# Designing a minibinder against calpastatin

The target is calpastatin from Comamonadaceae, possibly a single domain of it.

Target sequence: MTPAGLERFVEAQATVIDTAMEELRAGRKETHWMWFVFPQLYGLGRSRKAQKYGIVDLHEARLYLEHPLLGHRLHECFRLVLQHPDRRADDIFGTVDAMKFRSCATLFDRASATPNSVFHSALKHFYGGKADLETVRLL

Starting binder: MSNISASFVREYIERLRALKAKGENPKMYQKLEEVLEDLVATLEAGEEPDEDKLMERYSKILDKYGGTEASLRIYRKVFN

In silico complex, binder last:
Amino acid sequence: MTPAGLERFVEAQATVIDTAMEELRAGRKETHWMWFVFPQLYGLGRSRKAQKYGIVDLHEARLYLEHPLLGHRLHECFRLVLQHPDRRADDIFGTVDAMKFRSCATLFDRASATPNSVFHSALKHFYGGKADLETVRLL
Amino acid sequence: MSNISASFVREYIERLRALKAKGENPKMYQKLEEVLEDLVATLEAGEEPDEDKLMERYSKILDKYGGTEASLRIYRKVFN
């Protein structure tokens, strides 16, 4: 059962978003906020956080992008990551969270109404333009 | 949370053992196996596993040795 929709992200981000943006601006994730800031599709993982903060489908992803706070924050976070063109995603996020970043970029590129979204740019730059196939399979 | 069973996790321990036996990055796969063995032990004891701690252990091993596609797929199936 889906929790209170997108409010779960607003609540989770309230205590961590400033720290997250500071670390992204510096090009190195150091604290735990990945689940709330770079959401992935529901069904990719088994953990309580993966289930609680999973985006249930493409419609919820579109609502996330349209949300005046969450959509803005997601775009800004991607912009901050893209300020580090000489770094690998693994160097910014660590190995596992780089996988989550790819999954997030894949989901929101598919949810975006525009070609060449900031999410597409991240896939192109950090992953050779290759989407997360597990995310594509579940969509 | 998860209704993950010890038998389910053991399937992935066997995959880690097979990968280790192939000789590619055997130290990494040995250490990942140890993480999943601790998870099995917790499940068989009827205890609630500390998901965050196990996930962090797995992740730090990947950071140290370089994650493979197989090691990330196993992470995703067991934890993520």

All structures and changes in binding here are computed predictions, unconfirmed by experiment.

## Around the target's Arg46 loop

Step 1. In the binder, do glutamine in place of Phe8 and tyrosine in place of Glu56 help, hurt or make no difference?

Result: They are predicted to hurt, so the starting binder remains the working design. Phe8, in helix 1, lies against target Arg46, a contact glutamine does not hold. Tyr56 settles against target His32, but binder Asn80 loses its backbone hydrogen bond to target Ser47.

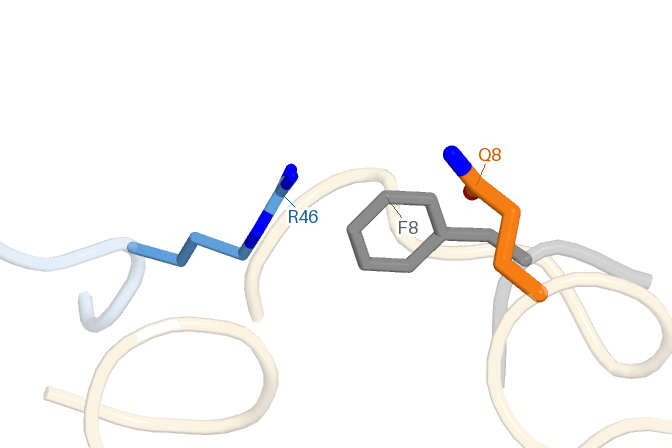
Glutamine in place of Phe8 near Arg46, with the old side chain gray, the new one orange and target residues blue. Throughout, dashed lines are the polar contacts of just the one model drawn; some don't hold up in repeat predictions, and the text doesn't count them.

Step 2. Is binding lost with arginine in place of Glu51 and serine in place of Asn80?

Result: Yes, predicted binding declines, and both edits are dropped. Glu51, in helix 3, touches target Ser47 and hydrogen-bonds to the backbone of target Arg48. Arginine holds neither contact, perhaps repelled by this positively charged stretch. At the binder's C-terminus, Ser80 keeps the backbone bond to target Arg46 but loses the bonds to Ser47.

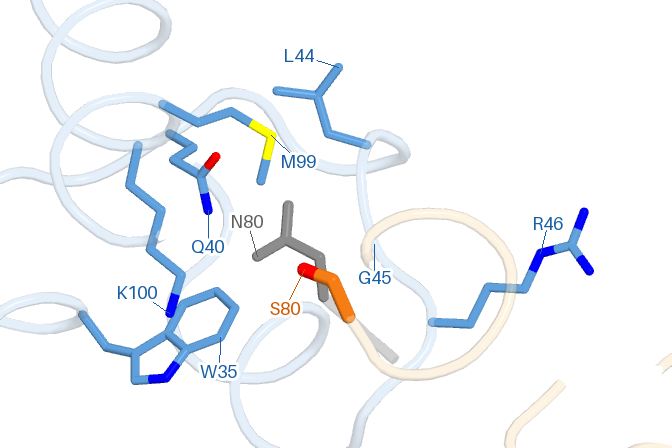
Serine in place of Asn80, with target residues including Leu44, Gly45 and Arg46.

Step 3. Do arginine in place of Leu62 and leucine in place of Phe79 improve recognition of the target?

Result: No, predicted recognition worsens sharply, and the working design stands. Arg62 still touches target Thr95, but puts a charge where helix 3 offered a nonpolar surface. Leu79 lacks the backbone bonds Phe79 makes with target Arg46 and Ser47, and binder Met55 and Ser59 also lose contact. The two edits' effects cannot be separated here.

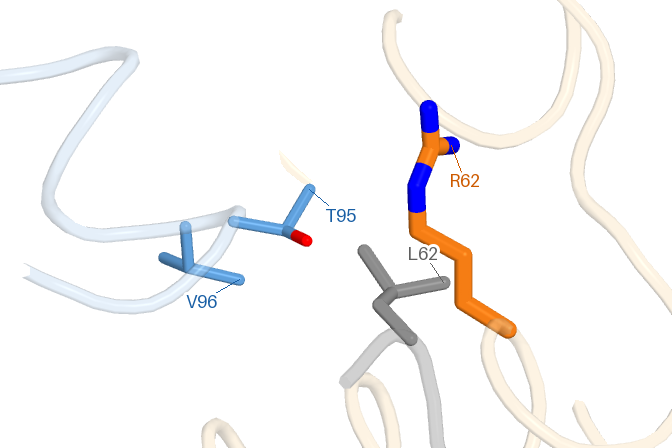
Arginine in place of Leu62, beside target Thr95 and Val96.

## The Thr95 helix and its surroundings

Step 4. How do tyrosine in place of Gly67 and lysine in place of Arg76 rate: helpful, harmful or neutral?

Result: Very harmful, by prediction, and neither is kept. Arg76, in helix 4, rests against target Leu44, Met99 and Glu134, hydrogen-bonds to Ser103 and forms a salt bridge with Asp132. Lysine retains only Met99, suggesting that charge alone cannot replace arginine's reach and broad hydrogen-bonding tip. Tyr67 gains contact with target Thr95.

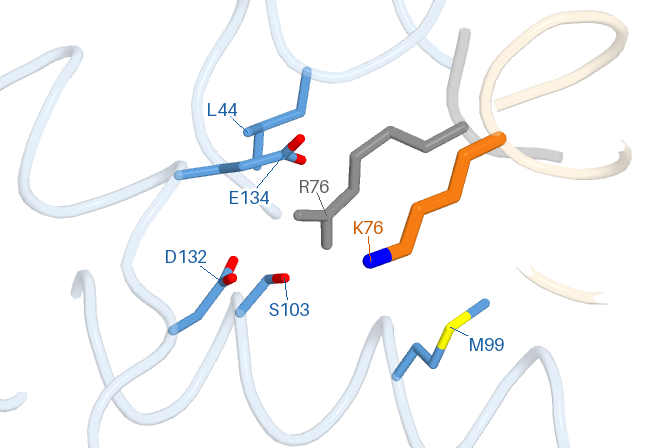
Lysine in place of Arg76, among target Leu44, Met99, Ser103, Asp132 and Glu134.

Step 5. Is binding lost with glutamine in place of Met1, leucine in place of Asp63 and glutamine in place of Asn80?

Result: Yes, predicted binding falls steeply, and the edits are discarded. No reliable bound arrangement emerges, so only the old contacts offer clues. Met1 touches target Gln51, Asn80 bonds to the Arg46 loop, and Asp63 hydrogen-bonds to both the backbone and side chain of target Thr95, which leucine's side chain cannot do.

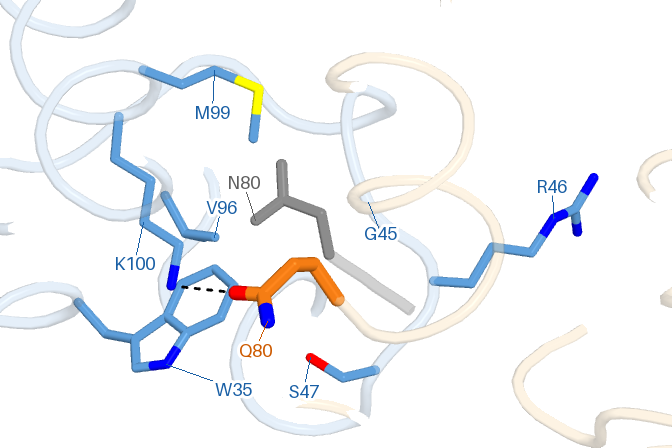
Glutamine in place of Asn80, with target residues including Gly45, Arg46 and Ser47.

Step 6. Do glutamine in place of Ser2 and phenylalanine in place of Leu72 improve recognition?

Result: No, computed recognition is much worse, and the working design is unchanged. Leu72, in helix 4, nestles against target Thr95, Val96 and Met99, whereas phenylalanine reaches only Thr95. The rigid ring probably fits this patch poorly. Position 2 only grazes the target with either side chain.

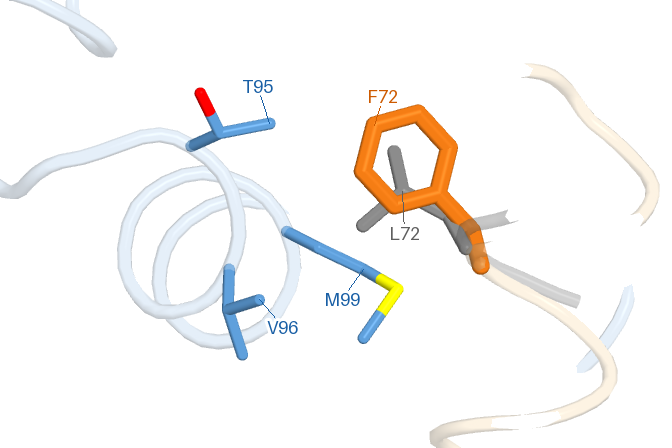
Phenylalanine in place of Leu72, facing target Thr95, Val96 and Met99.

Step 7. Do lysine in place of Glu51 and isoleucine in place of Leu72 help, hurt or make no difference?

Result: They are predicted to hurt badly and are set aside. Lys51, like arginine before it, gives up target Ser47 and Arg48. Isoleucine, the same size as leucine but branched nearer the backbone, loses target Val96, so shape may matter as much as greasiness. New salt bridges from binder Glu69 to target Arg102 and binder Arg76 to target Glu134 do not compensate.

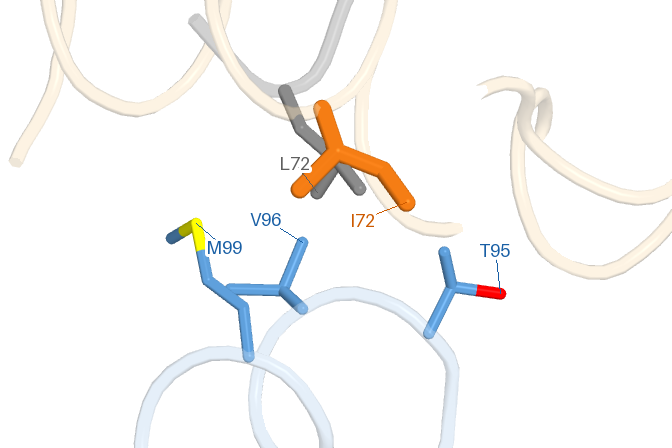
Isoleucine in place of Leu72, facing target Thr95, Val96 and Met99.

Step 8. Is binding lost with tyrosine in place of Phe8 and glutamate in place of Tyr75?

Result: Yes, modelled binding declines, so neither edit stays. Tyr8 preserves the contact with target Arg46. Tyr75, in helix 4, covers target Val96 and Met99, while glutamate keeps only Val96, and its charge likely suits these nonpolar residues poorly. Binder Glu51 also lets go of target Ser47 and Arg48.

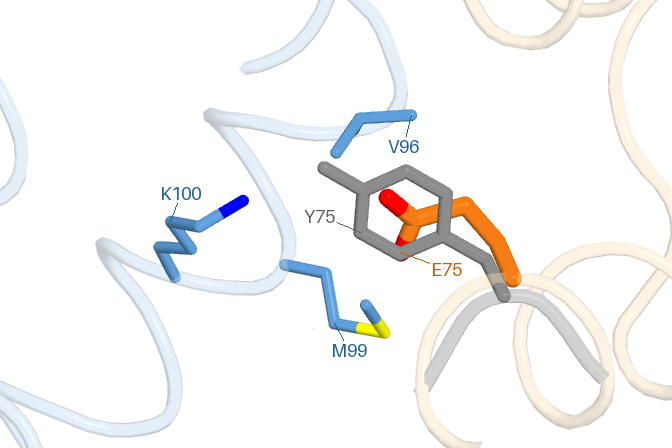
Glutamate in place of Tyr75, near target Val96, Met99 and Lys100.

Step 9. Do leucine in place of Glu48, proline in place of Glu51 and serine in place of Leu62 improve recognition?

Result: No, predicted recognition deteriorates greatly, with no dependable model of the complex, and all are dropped. The edits remove binder Glu48's salt bridge partner role with target Arg48, the Glu51 side chain that bonds to that arginine's backbone, and the nonpolar bulk against target Thr95. Any of these could contribute.

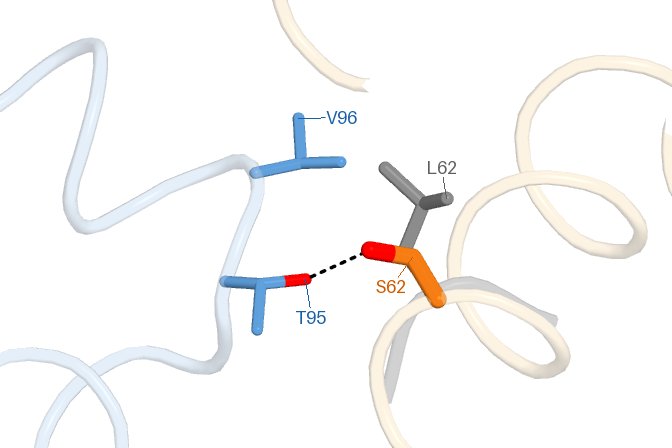
Serine in place of Leu62, near target Thr95 and Val96.

Step 10. How do leucine in place of Asp63, alanine in place of Gly67 and glycine in place of Arg76 rate?

Result: They hurt severely in the prediction, which again finds no trustworthy placement, and none is kept. Loop residue Gly67 only brushes target Thr95. Likelier causes are the loss of Asp63's hydrogen bonds to Thr95 and of the whole Arg76 side chain, since glycine can also destabilize a helix.

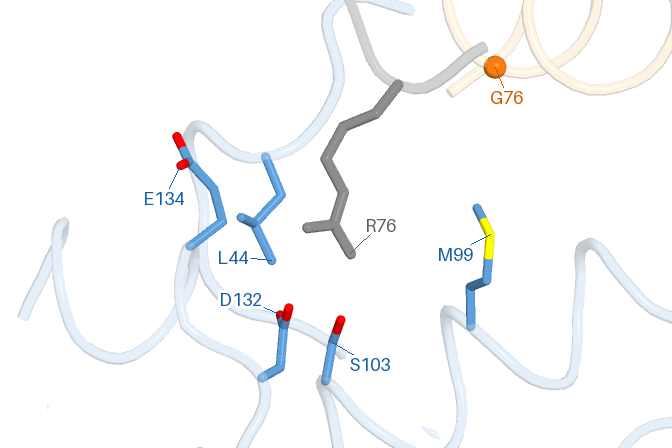
Glycine in place of Arg76, with target Leu44, Met99, Ser103, Asp132 and Glu134.

Step 11. Is binding lost with glutamate in place of Asp63 and phenylalanine in place of Lys77?

Result: Yes, predicted binding drops a long way, and the working design holds. Glu63 keeps the charge but loses the bonds to target Thr95, suggesting that aspartate's shorter length matters. Phe77 removes a positive charge near target Arg137 and bonds through its backbone to target Arg46, but binder Leu72 slips off target Met99.

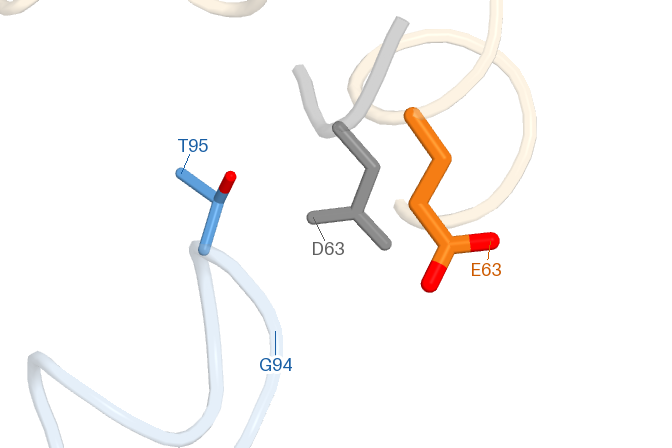
Glutamate in place of Asp63, beside target Gly94 and Thr95.

## The binder's ends and the target's Leu44 to Gln51 stretch

Step 12. Do phenylalanine in place of Met1 and alanine in place of Ser59 improve recognition?

Result: Yes, predicted recognition improves, and both enter the working design. Where Met1 touches target Gln51, Phe1 lies against target Arg46 and Ser47. Binder Ser2 and Asn3 gain backbone hydrogen bonds to Arg46, though binder Ile4 leaves it. Ala59 keeps the contact with target Val96, and its methyl group may suit both that neighbor and helix 3. Either edit could be responsible.

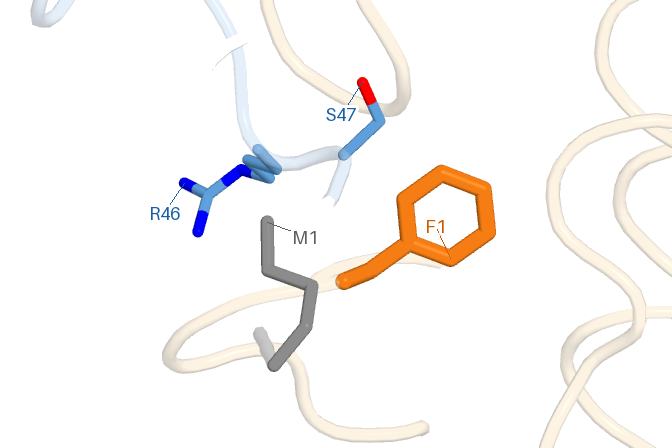
Phenylalanine in place of Met1 beside target Arg46 and Ser47, with the old binder laid onto the new pose.

Step 13. Do glycine in place of Asn3, aspartate in place of Glu69 and leucine in place of Phe79 help, hurt or make no difference?

Result: They are predicted to help, and all are carried forward. The contacts do not explain why: Gly3 and Leu79 give up backbone bonds to the target's Arg46 loop, position 69 stays out of steady contact, and the gain is binder Glu51 leaning on target Arg48. Leu79 also appears in step 3, so that loss may owe more to Arg62, although the surrounding sequence now differs.

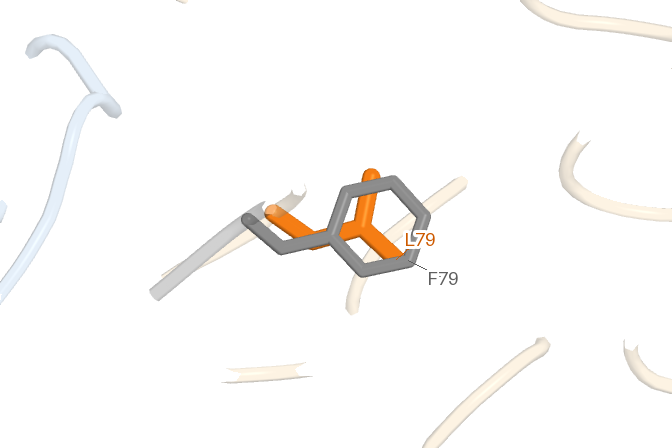
Leucine in place of Phe79, with no target residue close enough to be drawn.

Step 14. Is binding lost with threonine in place of Asp63, tyrosine in place of Arg76 and alanine in place of Asn80?

Result: Yes, expected binding falls heavily, no credible complex is found, and the edits are dropped. In the working design, Asn80 bonds to target Leu44, Arg46 and Ser47 and touches Gly45. Alanine cannot make its side-chain bond to Leu44, tyrosine cannot make Arg76's salt bridge, and threonine lacks the carboxylate Asp63 offers target Thr95.

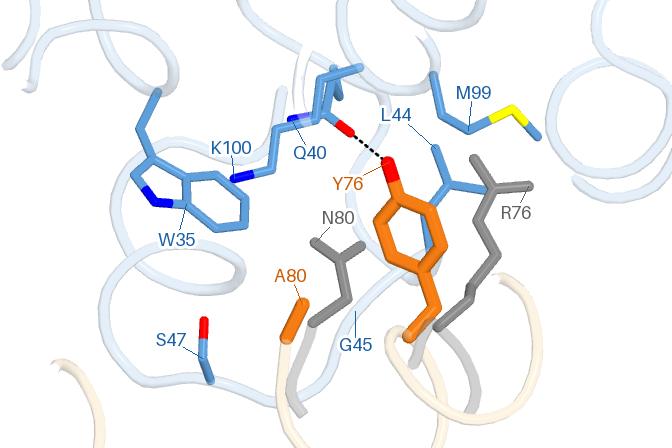
Alanine in place of Asn80 and tyrosine in place of Arg76, with target residues including Leu44, Gly45, Ser47 and Met99.

Step 15. Do histidine in place of Phe1, glutamate in place of Gly3 and isoleucine in place of Lys77 improve recognition?

Result: No; predicted recognition is about the same, and the working design stays. His1 moves to target Gln51 and Glu3 gains a backbone bond to target Arg46. Meanwhile binder Ser2 loses its bonds to both, and Ile77 lacks the backbone bond Lys77 now makes to Arg46. Gains and losses may roughly cancel.

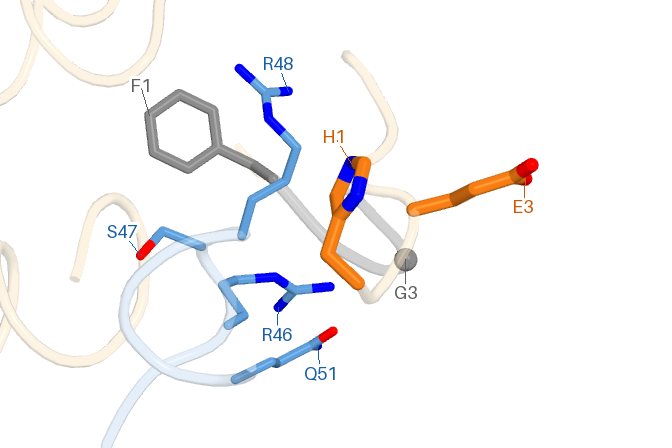
Histidine in place of Phe1 and glutamate in place of Gly3 near target Arg46, Ser47, Arg48 and Gln51, with the old binder laid onto the new pose.

Step 16. How do isoleucine in place of Leu62 and lysine in place of Asn80 rate?

Result: They hurt, according to the prediction, and are not adopted. Ile62 still meets target Thr95. Lys80 keeps target Gly45 and Ser47 but trades the bonds to Leu44 and Arg46 for one to Gln40. Binder Leu72, Tyr75 and Arg76 each lose some packing, suggesting that helix 4 sits less snugly.

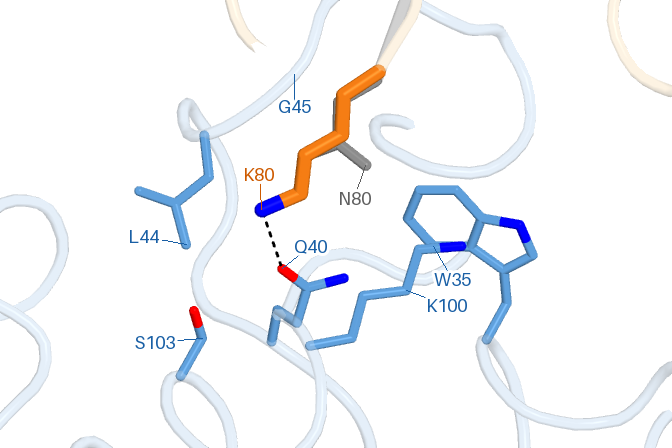
Lysine in place of Asn80, with target residues including Gln40, Leu44 and Gly45.

## Helices 3 and 4 beside the target's Ser47 and Glu134

Step 17. Is binding lost with valine in place of Met55 and tyrosine in place of Lys77?

Result: Yes, predicted binding declines, and neither is retained. Met55, in helix 3, touches target Ser47, which valine seems too short to reach. Tyr77 keeps the backbone bond to target Arg46 and adds a hydrogen bond to target Glu134, but neighboring binder Arg76 loses target Leu44.

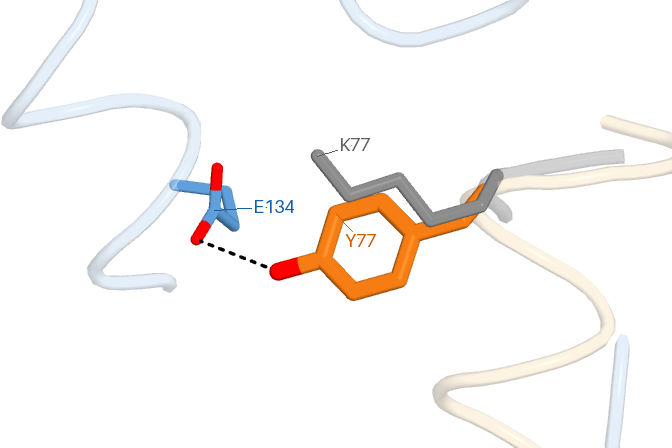
Tyrosine in place of Lys77, beside target Glu134.

Step 18. Do glutamate in place of Ser7 and glutamine in place of Met55 improve recognition?

Result: Yes, computed recognition improves, and both join the working design. Glutamine has roughly methionine's reach but ends in an amide, turning simple contact with target Ser47 into a hydrogen bond. That is a plausible source of the gain, though unproven: Glu7 makes no steady target contact but could act within helix 1.

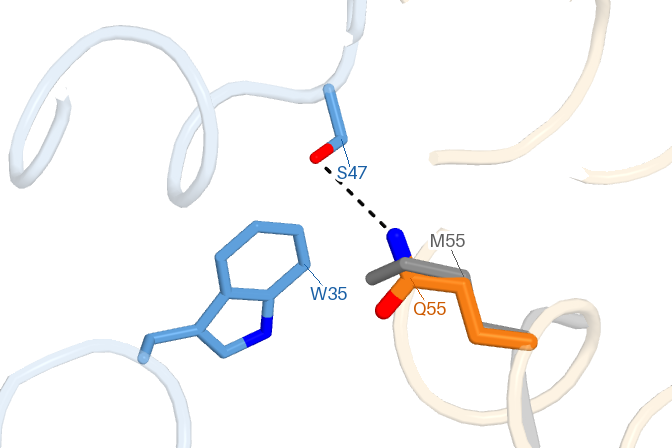
Glutamine in place of Met55, near target Trp35 and Ser47.

## What the target wants from a binder

The best design carries the edits of steps 12, 13 and 18: Phe1, Gly3, Glu7, Gln55, Ala59, Asp69 and Leu79. It is predicted to bind far better than the starting binder, with a confidently modelled interface.

Final binder: FSGISAEFVREYIERLRALKAKGENPKMYQKLEEVLEDLVATLEAGEEPDEDKLQERYAKILDKYGGTDASLRIYRKVLN

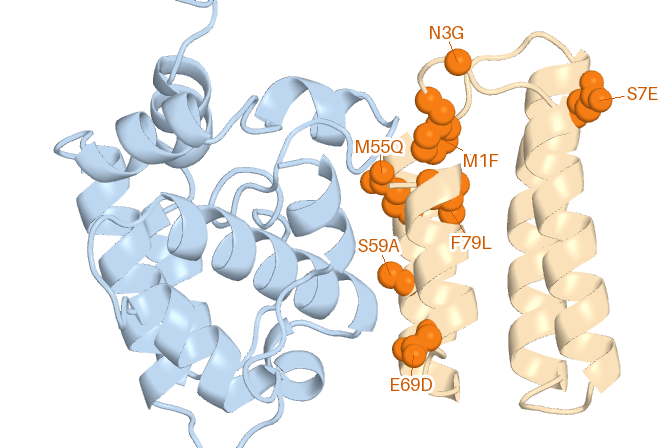
The whole final complex, with the target pale blue, the binder pale orange and side chains that differ from the start as orange spheres.

Because edits always come in groups, each preference is an inference. Against the target's Thr95, Val96 and Met99, the predictions favor nonpolar surface from binder Leu62, Leu72 and Tyr75, with a small residue at 59 and aspartate at 63 to hydrogen-bond to Thr95. They favor arginine at 76, spanning target Leu44, Met99, Ser103, Asp132 and Glu134.

Along the target's Leu44 to Lys49, they favor acidic binder residues at 51 and 52, a long polar side chain at 55, asparagine at 80 and phenylalanine at 8. The binder's N-terminus appears more adaptable, with Phe1 and Ser2 providing one good arrangement against target Arg46.

The predictions disfavor designs with positive charge at binder position 51, charge at 62 or 75, or a short branched residue at 55. Even conservative replacements of Asp63, Leu72 and Arg76 come with large predicted losses, so these are best left alone.